# Shaping a nanobody against a multi-ubiquitin domain protein

The target is a bacterial multi-ubiquitin domain-containing protein, possibly a single domain of it.

Target sequence: MAVEKDIEVEVWVNDKPVVLRGVRQTGASIKQAAITEGVRIDEDFVLSIELGGGRTKLVGDDDEVVVRAGERFLAIENDDNS

Starting nanobody: QVQLQESGGGLVQPGGSLRLSCTASESKGRIAVMGWYRQISGKERELVARILLGINTLDYSDSVKGRFTITRDNTKNTVYLQMNSLKRGDTAVYYCNALIIRKKKLEDIWGQGTQVTVSS

The two are predicted to dock like this:
Amino acid sequence: MAVEKDIEVEVWVNDKPVVLRGVRQTGASIKQAAITEGVRIDEDFVLSIELGGGRTKLVGDDDEVVVRAGERFLAIENDDNS
Amino acid sequence: QVQLQESGGGLVQPGGSLRLSCTASESKGRIAVMGWYRQISGKERELVARILLGINTLDYSDSVKGRFTITRDNTKNTVYLQMNSLKRGDTAVYYCNALIIRKKKLEDIWGQGTQVTVSS
């Protein structure tokens, strides 16, 4: 019952593998894990999750996500206002 | 206001090659991703190939790896899809897609689609 926090989940960020600890993540925690694994992004990048068929959904820094193995995320450099 | 202009589709025999091109018009946001999706009749639209901004990652579906190559002309907002060793299962409408970041929002822009038919 309490093993959920011990689960490692491998996802993809910008087509690179990233191992997350636990299934409950935020946009910020996914980006931080990707940075730690050497993906060339930073905390200001805009994160989205891919939903299939070319559909995507924004994942804000504080938005909670229940991740599944193999899910694919795009982290895109923010180019609008400051 | 962004428009995508596609070209290069057509009829080809199995084993043949085609090259698709797609040019994005001016945009007020940043073009973050460009690439190609396809819709095989009776199926949902699926990724074929795309180029992601930032770390310049190329992403191919497993079904086309080794046969298709996506390239980008950075000076012209244009992407090309070189399709080699075409199979009957590659028959589909191919759509150019661009993902644009503008004011904290993502805009998905789609081309009109171009038919690729692989038949003997």

The site spans the target's strands, including Val46, Leu58, Leu74 and Ile76, the loops around Asp15 and Gly54, and an acidic tail from Glu77 to Ser82. Numbering is sequential along each chain and follows no antibody scheme.

Each step alters the best design so far in its binding loops, CDR1, CDR2 or CDR3. The structures, and whether binding rises or falls, are computed predictions that no measurement has confirmed.

## The binding loops and the strand surface

Step 1. What happens on changing arginine 50 to proline and lysine 103 to valine?

Result: The variant ranks lower and cannot be placed reliably on the target. Binder Arg50 originally forms a salt bridge with target Glu50 and rests on Leu74, while Lys103 only grazes the tail. Proline cannot keep that bridge and may distort the backbone, but neither substitution is tested alone.

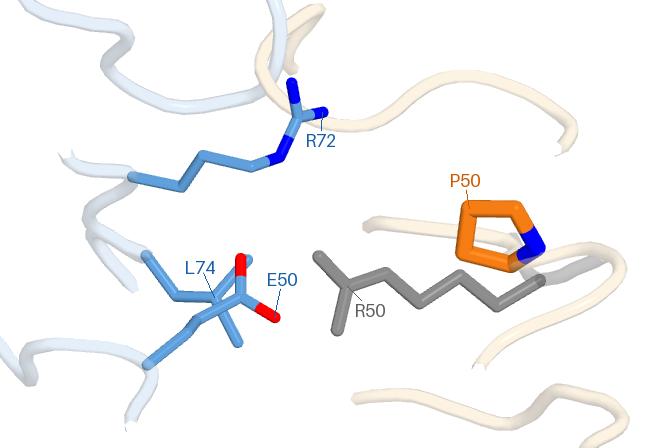
Arginine 50 to proline, laid onto the earlier pose, with the old side chain gray, the new one orange, and target Glu50, Arg72 and Leu74 blue. Only one of the repeated predictions is pictured each time, with dashes for its possible hydrogen bonds; the text follows the consensus of the predictions, so the two can differ.

Step 2. How does leucine 52 to glutamate fare?

Result: It is a poorer predicted binder. Leucine lies against target Asn14 and Leu74, and glutamate gives no dependable complex. An added negative charge may be unwelcome near target Asp15.

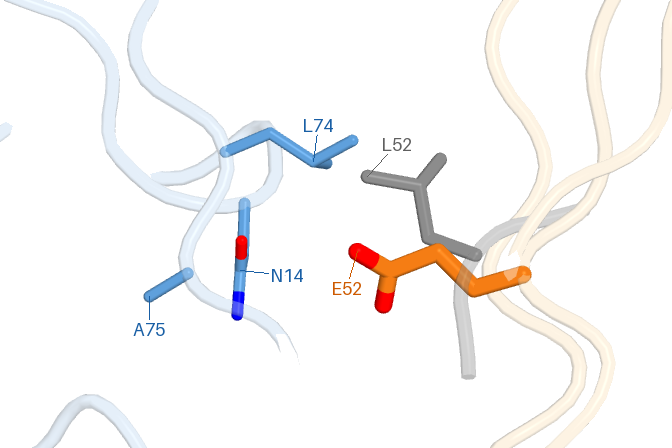
Leucine 52 to glutamate, with target Asn14, Leu74 and Ala75.

Step 3. What about arginine 30 to glycine with leucine 58 to isoleucine?

Result: The calculation disfavors the pair and leaves its placement uncertain. Glycine removes the side chain that leans on target Asp79, whereas binder Leu58 hardly reaches target Asp15. Either substitution could be responsible.

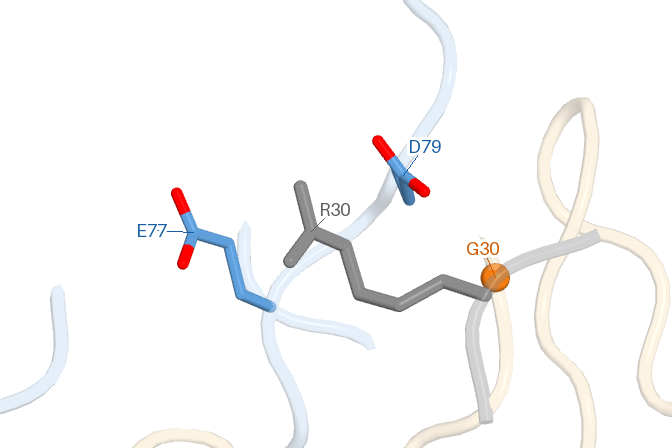
Arginine 30 to glycine, with target Glu77 and Asp79.

Step 4. What follows from alanine 32 to valine and lysine 104 to asparagine?

Result: By the model, binding is less likely. Binder Ala32 sits against target Ile76, and binder Lys104 brushes target Leu58 and Asp80. Crowding or lost positive charge could matter, but the new geometry is too uncertain to tell.

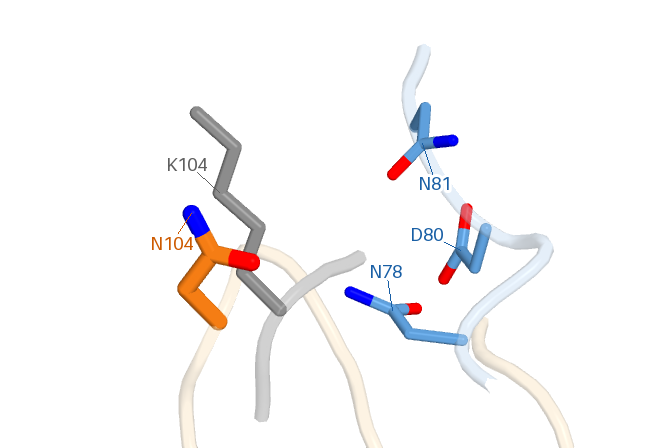
Lysine 104 to asparagine, with target Asn78, Asp80 and Asn81.

Step 5. What does leucine 106 to aspartate do?

Result: The design ranks lower, with no trustworthy placement. The original leucine meets target Leu58, and putting a charge against that nonpolar side chain is probably costly.

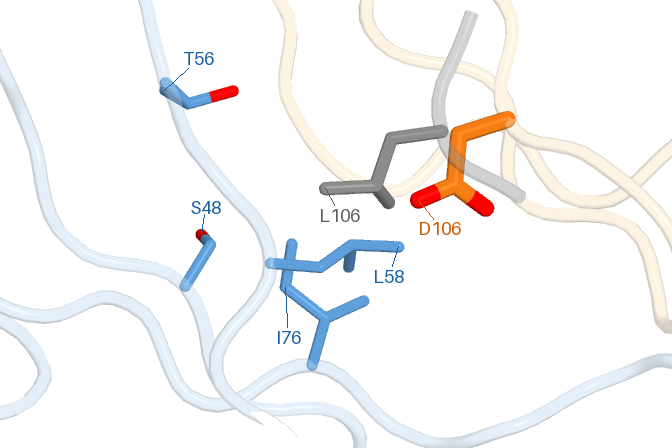
Leucine 106 to aspartate, laid onto the earlier pose, with target Ser48, Thr56, Leu58 and Ile76.

Step 6. How do arginine 50 to tyrosine and threonine 57 to leucine fare?

Result: They make a poorer predicted binder, whose arrangement is unresolved. Tyrosine cannot replace the salt bridge to target Glu50. That loss would also fit step 1, although replacing binder Thr57, which skims target Asn14, may contribute.

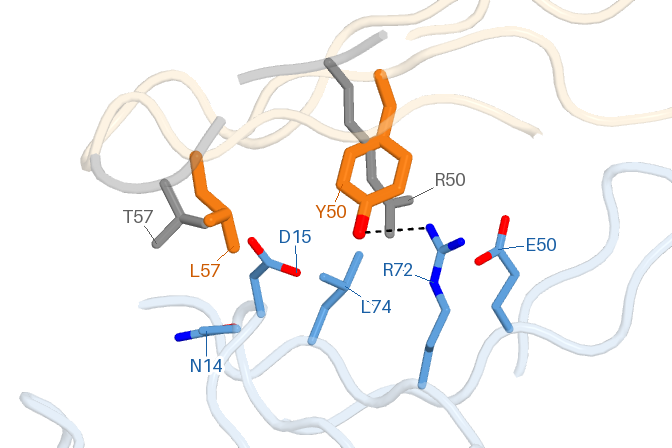
Arginine 50 to tyrosine and threonine 57 to leucine, with target Asn14, Asp15, Glu50, Arg72 and Leu74.

Step 7. What happens with leucine 52 to lysine?

Result: It ranks far higher and becomes the best design so far. Leucine's contacts with target Asn14 and Leu74 give way to a salt bridge with Asp15, despite the target's positive Arg72 nearby. Given glutamate's outcome here, the sign of the charge appears to matter.

Elsewhere, binder Lys28 and Gly29 reach target Ser82, and binder Arg30 bridges to target Glu77. Target Arg72 loses both its unfavorable closeness to binder Arg50 and its bridge with binder Asp59.

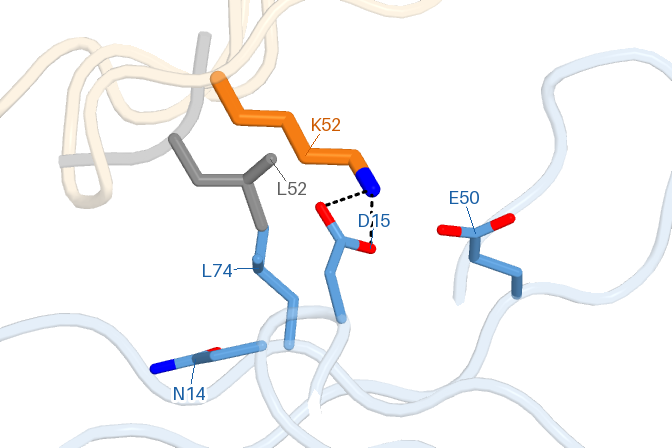
Leucine 52 to lysine, with target Asn14, Asp15, Glu50 and Leu74.

## Around CDR3 and the acidic tail

Step 8. With Lys52 carried forward, what does arginine 102 to asparagine do?

Result: The calculation disfavors it. Arginine lies along target Ser82 and hydrogen-bonds to its backbone, while asparagine, perhaps too short, only grazes Asn78 and Asp79. Binder Gly29, Arg30 and Leu106 also lose contacts.

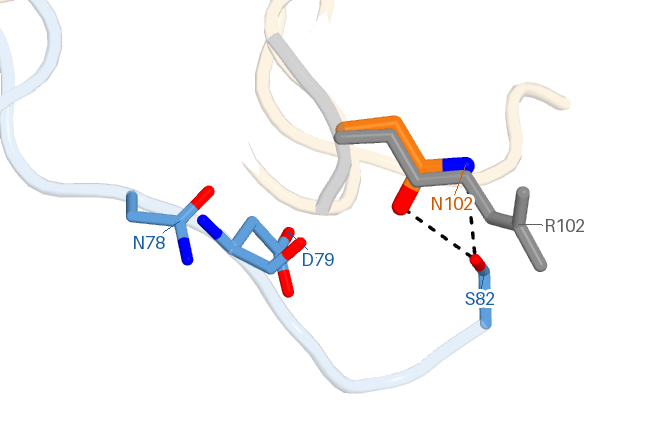
Arginine 102 to asparagine, with target Asn78, Asp79 and Ser82.

Step 9. What about lysine 104 to arginine?

Result: The ranking is about the same, so lysine stays. Both residues hydrogen-bond with target Asp44 and Asn78. Arginine adds a salt bridge to Asp44 but approaches the target's positive Lys31, and these effects may cancel.

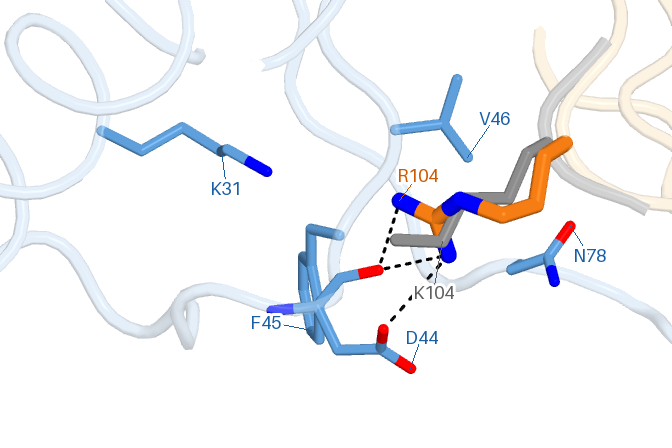
Lysine 104 to arginine, with target Lys31, Asp44 and Asn78.

Step 10. What follows from glycine 29 to tyrosine and leucine 99 to tyrosine?

Result: The model finds binding far less likely and settles on no clear complex. Beforehand, the binder's Gly29 backbone hydrogen-bonds to target Ser82, and binder Leu99 lightly meets target Ser48, Thr56 and Leu74. Either position may lack room for a ring.

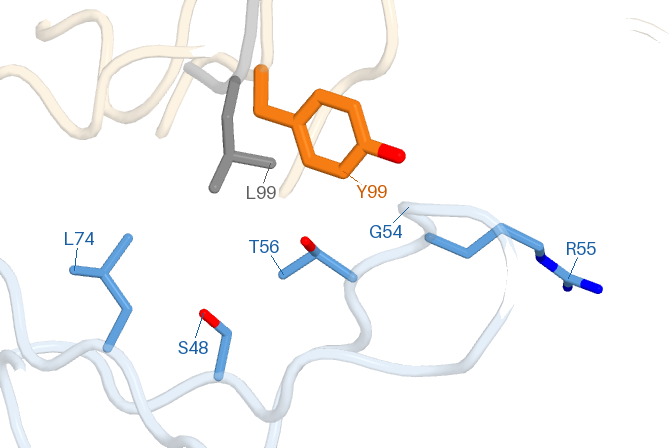
Leucine 99 to tyrosine, with target Ser48, Thr56 and Leu74.

Step 11. How does lysine 103 to arginine fare?

Result: Predicted binding is essentially unchanged, and lysine remains. Arginine adds a hydrogen bond to target Ser82. The bonds to target Asn78 and Asp79 use the binder's backbone and persist, which may explain the tolerance.

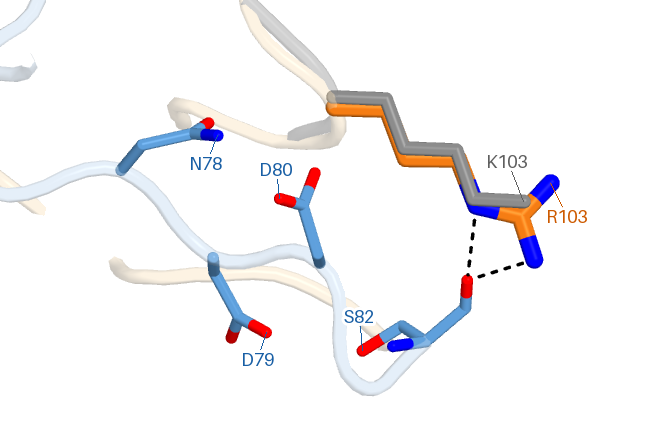
Lysine 103 to arginine, with target Asn78, Asp79, Asp80 and Ser82.

Step 12. What does arginine 102 to histidine do?

Result: It ranks about level and is not kept. Histidine leaves target Ser82 to rest on Asp79 and hydrogen-bond to the Asn81 backbone, while binder Lys103 gains contact with target Asp80. These gains may offset losses at binder Gly29 and Arg30.

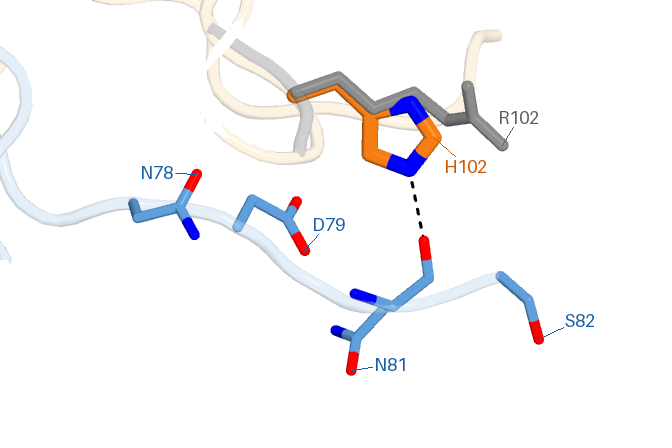
Arginine 102 to histidine, with target Asp79, Asn81 and Ser82.

## The nonpolar patch and its borders

Step 13. What happens with isoleucine 101 to tyrosine and leucine 106 to tyrosine?

Result: This is a far poorer predicted binder, with no reliable placement. The original isoleucine covers target Val46 and Ile76, and the leucine meets target Ser48, Lys57 and Leu58. The rings may overfill this patch, though their effects cannot be separated.

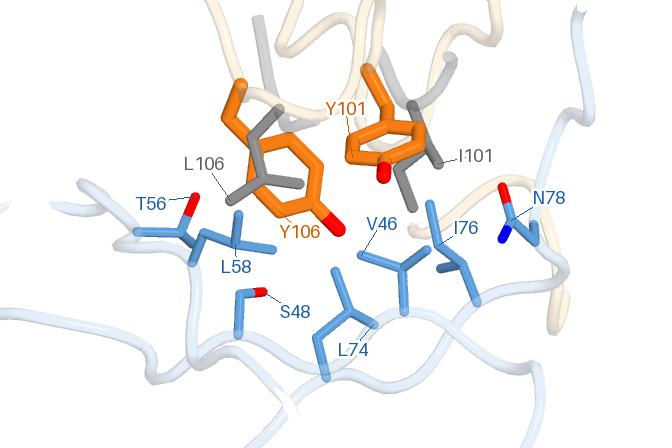
Isoleucine 101 and leucine 106 to tyrosine, with target Val46, Ser48, Leu58 and Ile76.

Step 14. How do glycine 54 to serine and isoleucine 101 to valine fare?

Result: The calculation favors the pair, and both are carried forward. Valine keeps isoleucine's contacts with target Val46 and Ile76. Serine, like glycine, only brushes Ile76, and also skims target Leu74. Binder Ile55 gains contact with target Asp15, and binder Leu106 trades target Lys57 for Val46. The interface may settle more snugly, but neither substitution alone can be credited.

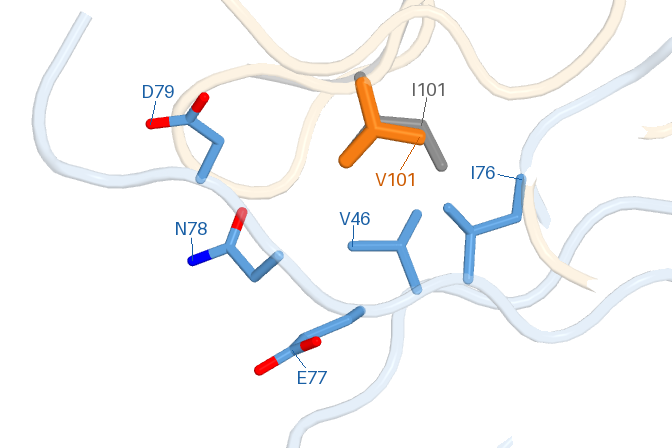
Isoleucine 101 to valine, with target Val46 and Ile76 through Asp79.

Step 15. What about aspartate 108 to asparagine?

Result: The variant is more likely to bind, by the model, and becomes the best design so far. A hydrogen bond to target Thr56 is replaced by one to the target's Gly54 backbone, and binder Leu99 loses its packing against Thr56. That exchange does not clearly explain the gain, though shedding negative charge may suit this acidic target.

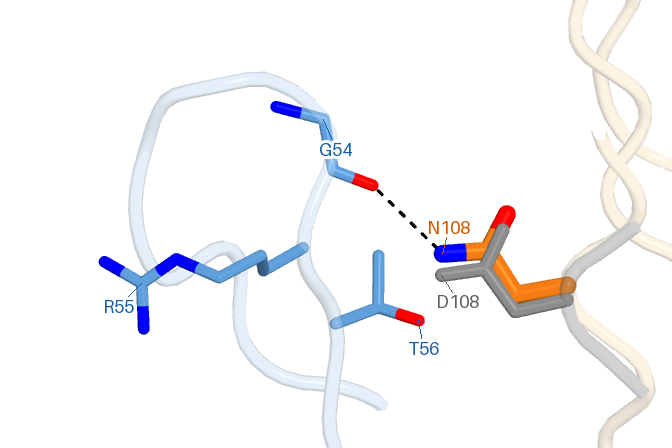
Aspartate 108 to asparagine, with target Gly54, Arg55 and Thr56.

Step 16. What follows from arginine 102 to tyrosine?

Result: The ranking hardly moves, so arginine stays. Tyrosine loses the hydrogen bond to target Ser82 but still lies against it. Taken with asparagine and histidine, this suggests that reaching the tail matters more than charge here.

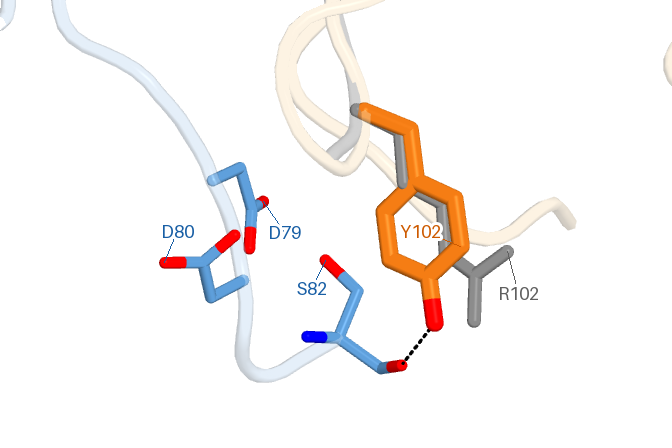
Arginine 102 to tyrosine, with target Asp79, Asp80 and Ser82.

Step 17. What does leucine 106 to glutamine do?

Result: It ranks lower. Leucine fits against target Val46, Ser48 and Leu58, whereas glutamine keeps Leu58, loses Val46 and hydrogen-bonds to Ser48 and Thr56. Binder Asn108 also switches from target Gly54 to Thr56. The polar bonds apparently do not repay the lost nonpolar contact.

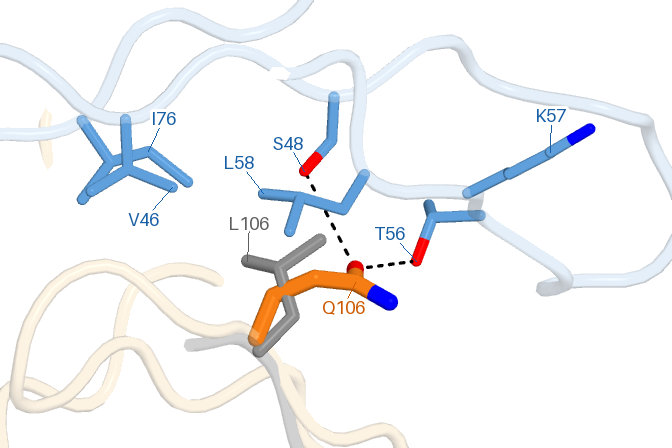
Leucine 106 to glutamine, with target Val46, Ser48, Thr56 and Leu58.

Step 18. How does arginine 30 to lysine fare?

Result: It is a comparable predicted binder, and arginine is retained. Lysine keeps the salt bridge and hydrogen bond to target Glu77, while its packing shifts to Asp79, which its backbone also bonds. Either positive side chain seems to serve.

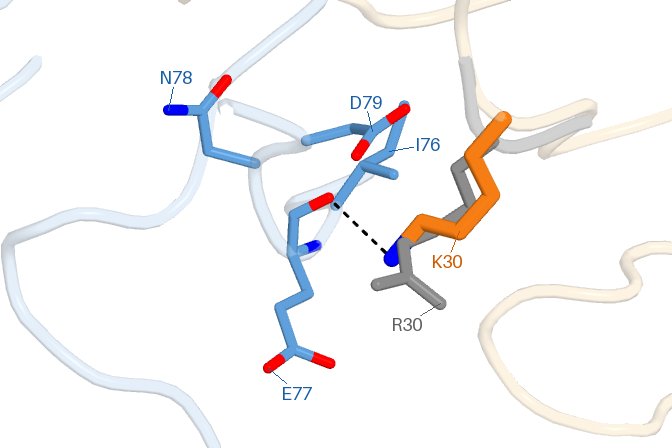
Arginine 30 to lysine, with target Ile76, Glu77, Asn78 and Asp79.

## The whole interface

The best design overall combines leucine 52 to lysine, glycine 54 to serine, isoleucine 101 to valine and aspartate 108 to asparagine. It ranks far higher than the start, and its interface is predicted with confidence.

Final nanobody: QVQLQESGGGLVQPGGSLRLSCTASESKGRIAVMGWYRQISGKERELVARIKLSINTLDYSDSVKGRFTITRDNTKNTVYLQMNSLKRGDTAVYYCNALIVRKKKLENIWGQGTQVTVSS

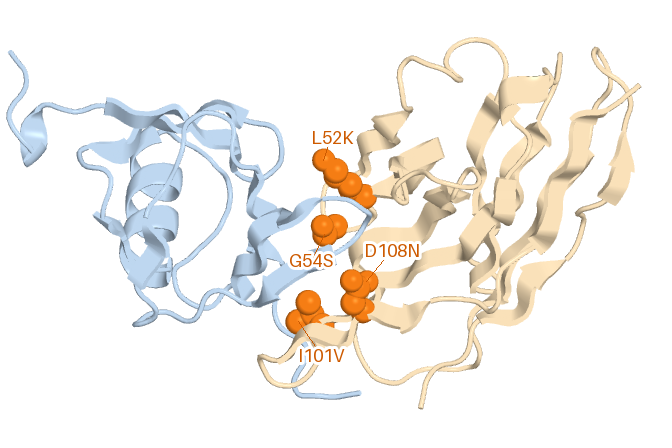
The final complex, with the target pale blue, the binder pale orange and side chains that differ from the start as orange spheres.

The predictions favor positive side chains facing the target's acids. The clearest case is binder Lys52 against target Asp15. Arginine or lysine at binder position 30 pairs with target Glu77, and binder Arg50 with target Glu50, although Arg50 is never varied alone.

Over the target's Val46, Leu58 and Ile76, they favor modest nonpolar side chains, as in binder Ala32, Val101 and Leu106. Along the tail, binder positions 29, 103 and 104 supply backbone hydrogen bonds, and position 102 accepts arginine, histidine or tyrosine. At the target's Gly53 and Gly54, neutral Asn108 is favored alongside the binder's untested framework residues Tyr37, Arg45 and Trp110.

In the binder, the predictions argue against glutamate at 52, asparagine at 102 and polar or charged replacements at 106. They also disfavor the paired substitutions that remove the charge at 30 or 50, and strongly disfavor paired tyrosines at 29 and 99 or at 101 and 106.